# A nanobody against CutA

The target is the cation tolerance protein CutA from Opitutaceae.

Target sequence: MRLGWTTLSERADAEKLARAAVAQGLAACVKIEGPICSVYRWQGKVEEALEYRLCFKLLPEHSAALEALVHRLHPYDIPEWVCVDAAQISEKYLSWAQQPC

Starting nanobody, numbered sequentially along the chain: QVQLVESGGGLVQAGDSLRLSCAASGRTFSKYSYGWFRQALGKEREFVAVINLNNGRTYYTDSVKGRFTISRDNAKNTVYLQMNSLKPEDTAVYYCARGKIVRATSSSAQLNVDYWGQGTQVTVSS

Predicted complex (target, then binder):
Amino acid sequence: MRLGWTTLSERADAEKLARAAVAQGLAACVKIEGPICSVYRWQGKVEEALEYRLCFKLLPEHSAALEALVHRLHPYDIPEWVCVDAAQISEKYLSWAQQPC
Amino acid sequence: QVQLVESGGGLVQAGDSLRLSCAASGRTFSKYSYGWFRQALGKEREFVAVINLNNGRTYYTDSVKGRFTISRDNAKNTVYLQMNSLKPEDTAVYYCARGKIVRATSSSAQLNVDYWGQGTQVTVSS
Repeated sequence: MRLGWTTLSERADAEKLARAAVAQGLAACVKIEGPICSVYRWQGKVEEALEYRLCFKLLPEHSAALEALVHRLHPYDIPEWVCVDAAQISEKYLSWAQQPC
Repeated sequence: QVQLVESGGGLVQAGDSLRLSCAASGRTFSKYSYGWFRQALGKEREFVAVINLNNGRTYYTDSVKGRFTISRDNAKNTVYLQMNSLKPEDTAVYYCARGKIVRATSSSAQLNVDYWGQGTQVTVSS
């Protein structure tokens, strides 16, 4: 099981991306969190913005295809995409995540 | 090396239309985002419009929504800004920019610019 994260500014875009990932079988589920406060440097200044964060739960074999979908549908040219592998996953949850459809 | 060449500026009356063009030289036109920024006398340069050529998404500042349309012609490596219903407050030097969108909302975009055009003057008299 792998977890992947991206962020974007509009909830409608988050919903569209999340639904596409699940409908195409690339993520078992997607959590949409927000609004969150992103803090970053832009043109020499520290700025803040409200964004939505998506957490994708995916099987590793879908990782390349899911990343491609994120880059295709994401409104930014340079989207965040960060993944980690789960150290543990319950057997029941993994069995559910591996089901076709 | 990329060059951006703006054209189509001029002096017009309020209510008139103008179309600005930005011709891009170099490779990989469709892999970037292109935007228009403007700078009025005594003011900071401000975002007007941007188009992401990869996915076709467009973003406009609120004051130009419904009046300005950004578009592209991939065969000519050219981005356009159609400016309708011009107002005296639209008077500015308009700059074309190429870059990558880092963050965008429905009314703003942060474009990480790697090339700027020279600018074209648009003057709208009352």

All structures and binding effects here come from computational predictions of the complex, not from measurements.

## The CDR loops and their polar contacts

The T105S+Q110P+N112Q substitutions in CDR3 reduce predicted affinity for the target. In the starting design, Q110 hydrogen-bonds to target Y40 and E47 and rests against Y40 and W42, while the other two positions make only glancing contact. Proline cannot offer those hydrogen bonds and constrains the loop, so it is the natural suspect. However, the variant cannot be placed reliably on the target, and the mutations cannot be judged separately.

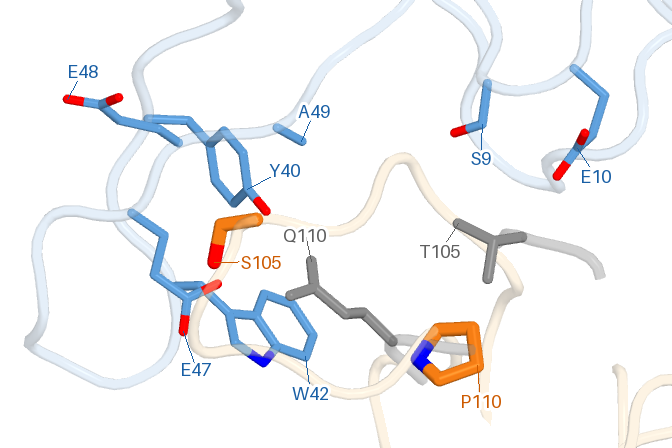
T105S and Q110P, laid onto the earlier pose near target S9, E10, Y40, W42 and E47, with old side chains gray, new ones orange and target residues blue. Dashes in these pictures mark polar contacts in a single prediction; only those that persist from model to model count as bonds in the text.

The R103G variant shows poorer predicted binding. This CDR3 arginine lies against target Y40 and Y76 and forms a salt bridge with E51, whereas glycine only grazes Y76. Binder Q110 also loses its hydrogen bond to target E47, and new contacts from CDR2 apparently do not compensate.

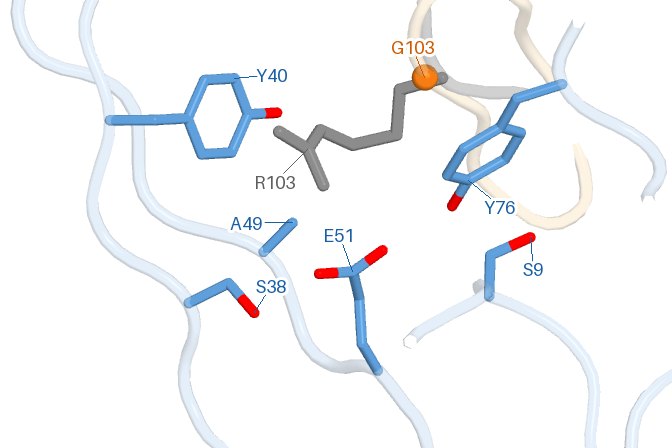
R103G beside target Y40, E51 and Y76.

Carrying N54H+R57E+L111M, the binder is predicted to be impaired relative to the running best, and its placement becomes uncertain. R57 in CDR2 normally pairs with target D13, so glutamate would turn an attraction into a repulsion. That is a plausible cause, though the mutations at the lightly engaged positions 54 and 111 may contribute.

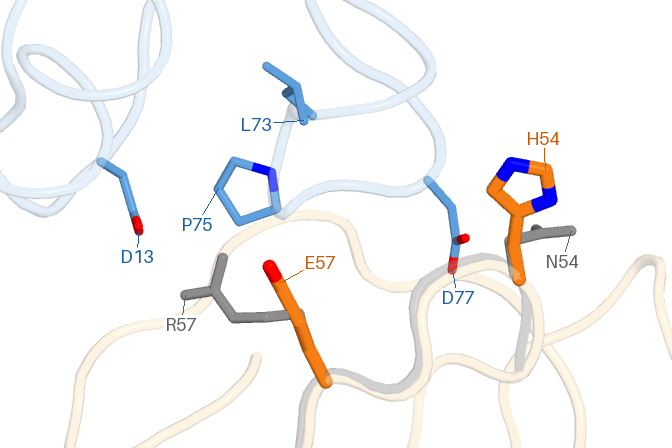
N54H and R57E, laid onto the earlier pose near target D13, L73, P75 and D77.

The S33N+G99S+L111G substitutions sharply reduce predicted affinity. S33 in CDR1 hydrogen-bonds to target D77, and G99 in CDR3 sits just beside the same aspartate. Enlarging both may crowd it, while L111G removes a side chain near target W42. With no dependable model of the complex, this remains conjecture.

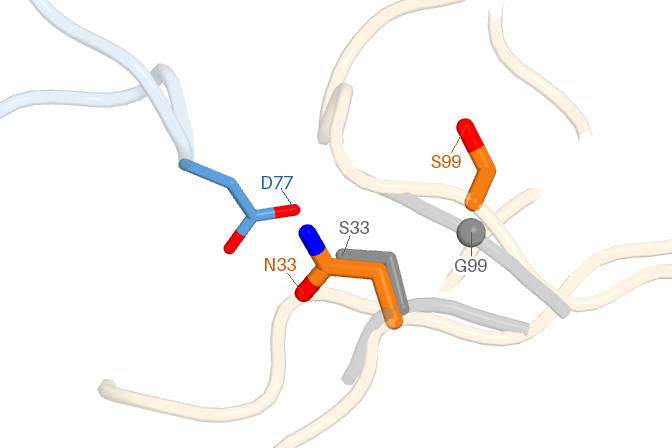
S33N and G99S, laid onto the earlier pose around target D77.

The S33V+N52A+R103N variant shows much poorer predicted binding and finds no convincing position on the target. Valine and alanine cannot make the hydrogen bonds that binder S33 and N52 give to target D77, and asparagine lacks the reach and charge to replace the salt bridge to target E51. The drop exceeds that of R103G, which suggests that several losses add up. The starting design remains the running best.

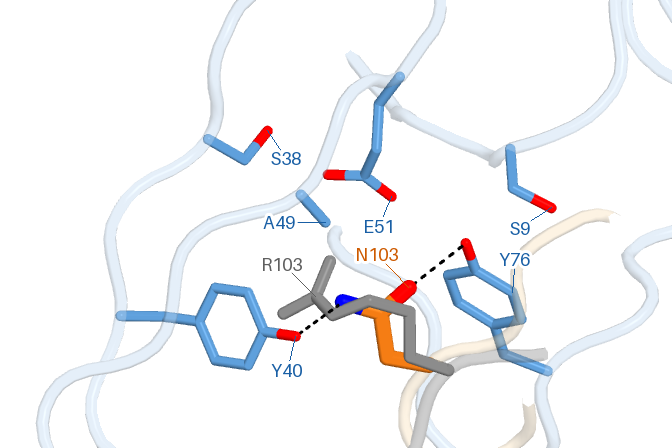
R103N beside target Y40, E51 and Y76.

## The rim of the CDR3 contact

Carrying S106V, the binder is essentially unchanged in predicted binding. Serine and valine both just brush target E10, so there seems to be little interaction to lose or gain. The mutation is not kept.

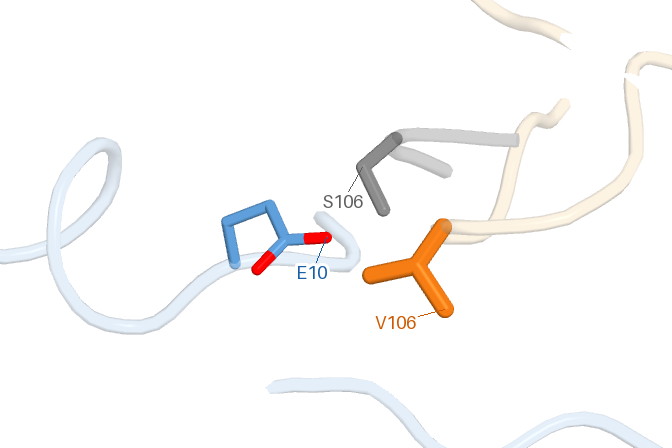
S106V next to target E10.

The L111Y substitution reduces predicted affinity. Leucine makes only slight contact with target W42, yet with tyrosine the complex is no longer modelled with confidence. The contacts do not explain this; perhaps the leucine helps to shape CDR3.

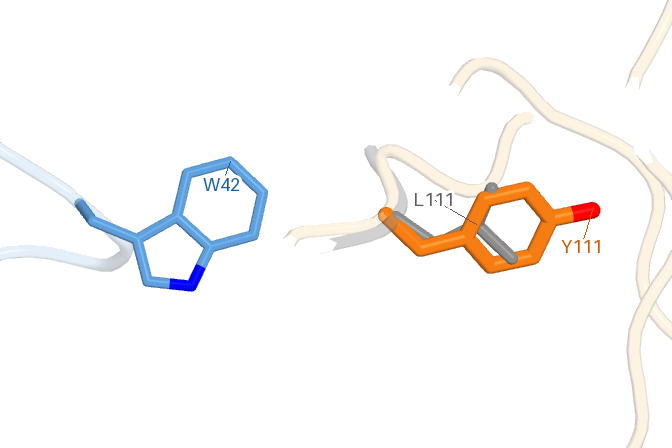
L111Y next to target W42.

The T105R variant shows about the same predicted binding and is set aside. Threonine skims target S9 and E10, while the longer arginine reaches a hydrogen bond with the backbone of target L50. Meanwhile binder I101 loses its packing against target Y76, and binder R103 its packing against E51, so gains and losses may cancel.

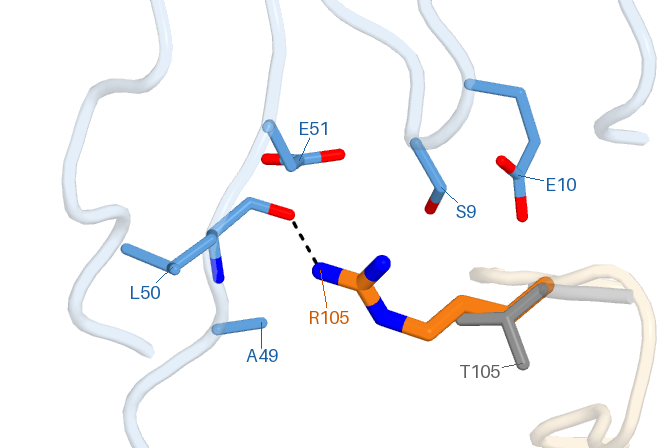
T105R among target S9, E10, L50 and E51.

Carrying A104W, the binder is predicted to be level with the running best, so alanine stays. The alanine backbone hydrogen-bonds to target S9, and tryptophan trades this for packing against S9 and Y76. The model has room for a large ring here, but shows no net benefit from it.

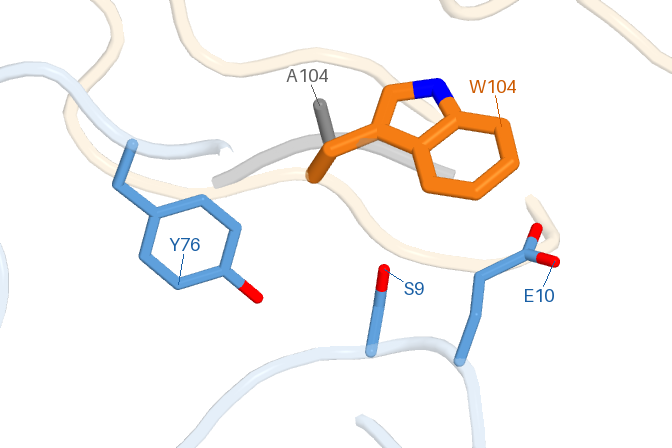
A104W among target S9, E10 and Y76.

## CDR2 and the target segment from H71 to D77

The N54E+N55S+T105I substitutions reduce predicted affinity and are dropped. Isoleucine gains packing against target S9, but in CDR2 the glutamate brings a negative charge close to target D77, and serine gives up the light contact that N55 had with target H74 and P75. Charge repulsion is a likely contributor, although it is not tested alone.

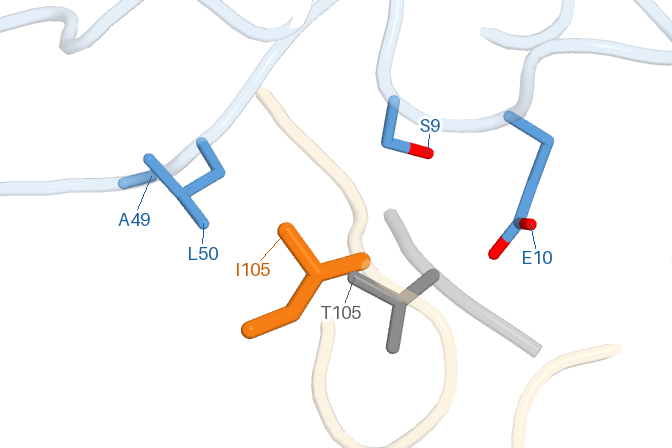
T105I among target S9, E10, A49 and L50.

The N55Q variant shows better predicted binding and becomes the running best. The side chain still touches the target only lightly, now at R72 and L73 instead of H74 and P75. Around it, binder L53 settles against target D77 and binder Y59 hydrogen-bonds to the backbone of P75, while binder N52 loses its bond to D77 and R103 its packing on target E51. The benefit may come from this rearrangement, since no single contact clearly accounts for it.

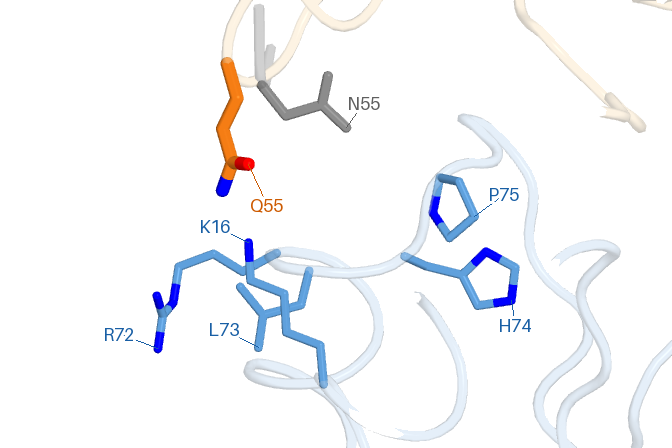
N55Q beside target R72, L73, H74 and P75.

Carrying N54R, the binder is improved in predicted binding over the running best, and the mutation is carried forward with N55Q. Asparagine only grazes target H71 and R72. Arginine hydrogen-bonds to the backbone of target H71, R72, H74 and Y76 and forms a salt bridge with D77. Here a target helix gives way to a loop, an arrangement that typically leaves carbonyls free for a donor such as guanidinium. Binder Q55 also gains bonds to the backbone of target L73 and H74, although the recent contacts of binder L53 and Y59 are lost.

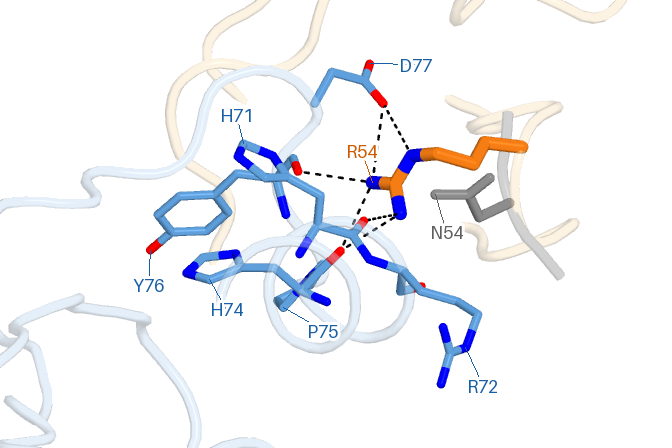
N54R alongside the target segment from H71 to D77.

## CDR3 and the aromatic patch at target Y40 and W42

The Q110H substitution is neutral with respect to predicted affinity and is not adopted at this step. Histidine preserves glutamine's hydrogen bonds to target Y40 and E47 and its packing against Y40 and W42, and adds a hydrogen bond to W42. Both side chains are polar with a flat end, and they appear to do much the same job.

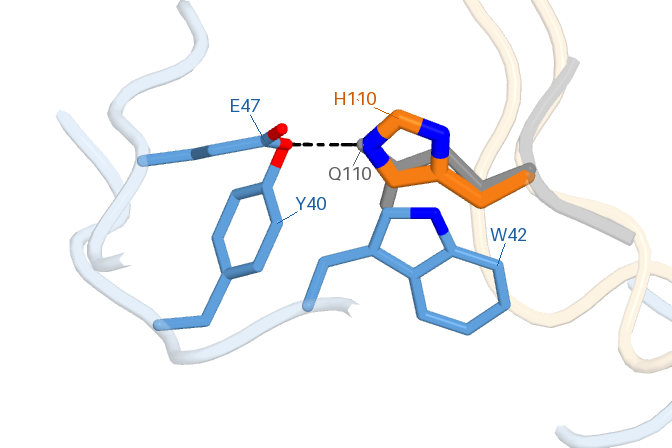
Q110H against target Y40, W42 and E47.

The R103Y variant shows much poorer predicted binding. Tyrosine lies against target Y40 and E51, but loses the salt bridge to E51 and the packing on Y76. Together with the glycine result, this suggests that bulk is not enough, and that the site favors arginine's combination of positive charge and long, flexible reach.

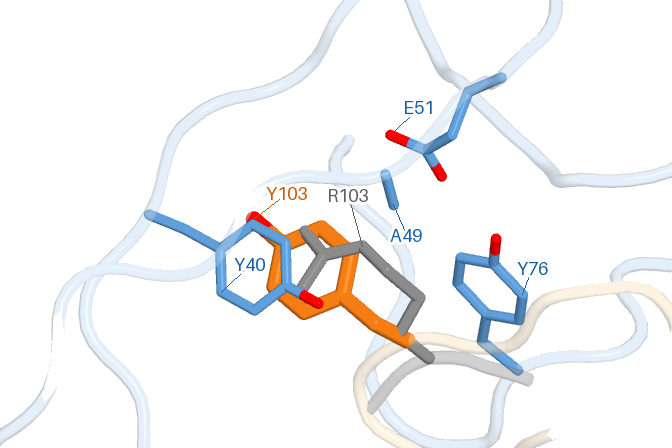
R103Y among target Y40, A49, E51 and Y76.

Carrying Y59S+Q110H+N112Q, the binder is improved in predicted binding, and all three mutations join the running best. H110 makes the same contacts as it did alone. Q112 lightly touches target I78 as well as W42, which asparagine already reached. In CDR2, serine gives up the tyrosine's slight contact with target P75, and binder R57 now lies against that proline. Since Q110H alone is neutral, the gain presumably involves Y59S, N112Q or the combination.

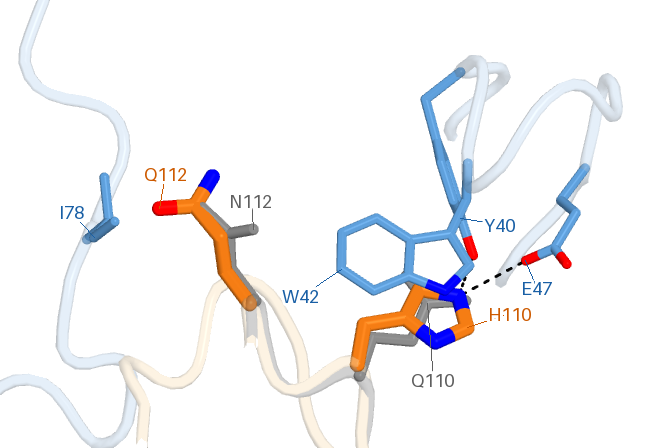
Q110H and N112Q near target Y40, W42, E47 and I78.

The V102G substitution greatly reduces predicted affinity. Valine presses against target W42, whereas glycine leaves that ring and only skims Y76 and I78. Its neighbor I101 also loses packing against target D77. Binder N52 regains its bond to D77 and binder Q112 closes onto W42, but these seem a poor exchange for a hydrophobic contact, and glycine may also loosen the loop.

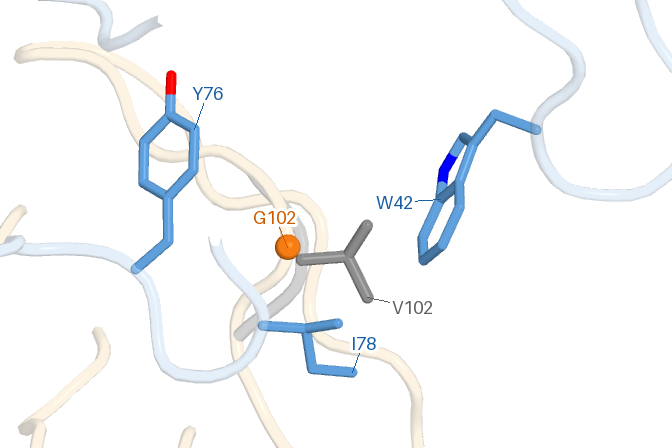
V102G among target W42, Y76 and I78.

## CDR2 at the end of the target helix

The R54W variant shows poorer predicted binding. Tryptophan makes only marginal contact with target H71 and R72, with neither the backbone hydrogen bonds nor the salt bridge to D77. Binder Q55 also loses its bond to target H74. Size alone therefore seems not to be what arginine supplies.

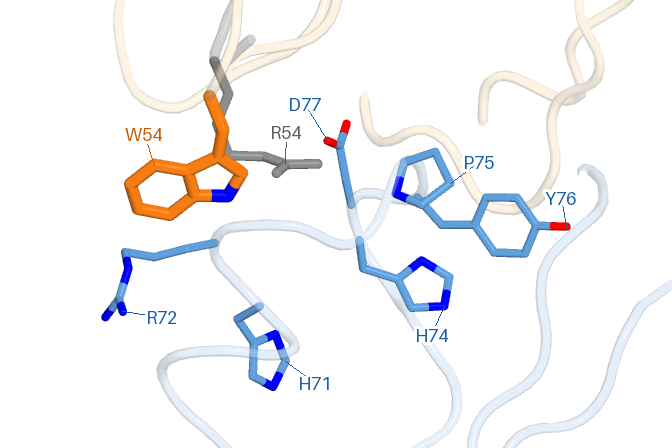
R54W alongside target H71, R72, H74, Y76 and D77.

Carrying R54N, the binder is impaired in predicted binding relative to the running best. The original asparagine again only brushes target H71 and R72, and binder Q55 loses its bonds to the backbone of target L73 and H74. Renewed packing of binder L53 on target D77 does not appear to make up the difference. Arginine stays, and it seems to help position its neighbor as well as making its own bonds.

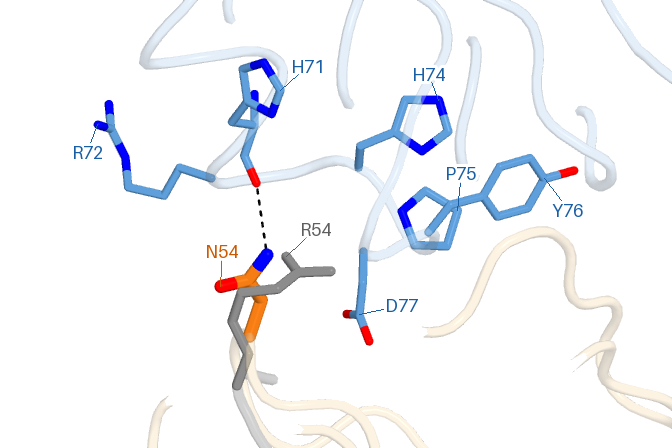
R54N alongside target H71, R72, H74, Y76 and D77.

## The interface as a whole

The best design overall carries N54R+N55Q+Y59S+Q110H+N112Q. It is predicted to bind far better than the starting nanobody, and its interface is modelled with confidence.

Final sequence: QVQLVESGGGLVQAGDSLRLSCAASGRTFSKYSYGWFRQALGKEREFVAVINLRQGRTSYTDSVKGRFTISRDNAKNTVYLQMNSLKPEDTAVYYCARGKIVRATSSSAHLQVDYWGQGTQVTVSS

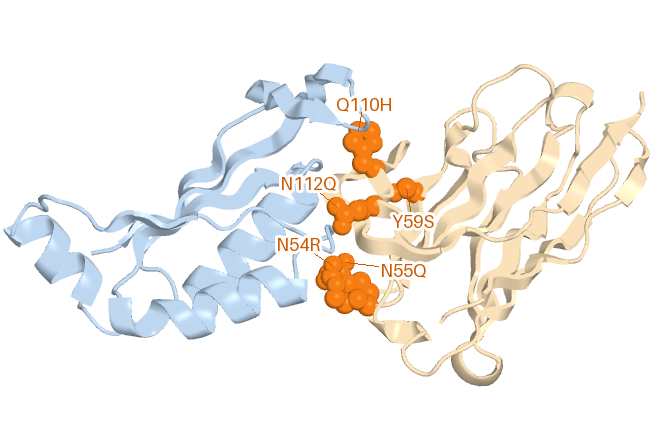
The final complex, with the target pale blue, the binder pale orange and side chains that differ from the start shown as orange spheres.

The predictions favor a binder that surrounds target D77 and offers hydrogen bonds to the backbone just before it. Arginine at binder position 54 does both. It is supported by S33, which bonds to D77, and by Q55 and N52, which bond to the target backbone at R72 to H74 and at P75, respectively. Binder R57 adds a positive charge opposite target D13.

In CDR3, I101 pairs backbone to backbone with target D77 and I78, and K100 packs alongside, though neither is varied here. The models favor a hydrophobic side chain such as valine at 102 against target W42, and arginine at 103 to span target Y40, Y76 and E51. Position 110 suits glutamine or histidine, which can both pack and hydrogen-bond around target Y40, W42 and E47. Positions 104 to 106 tolerate the single mutations tried without gaining from them, while S59 and Q112 are supported only as part of a combination.

The predictions argue against replacing R54 or R103 with neutral side chains, even large aromatic ones, against stripping V102 to glycine, and against tyrosine at 111. With less certainty, because the mutations come in groups, they also disfavor acidic residues facing target D13 or D77, proline at 110, and larger side chains at 33 and 99.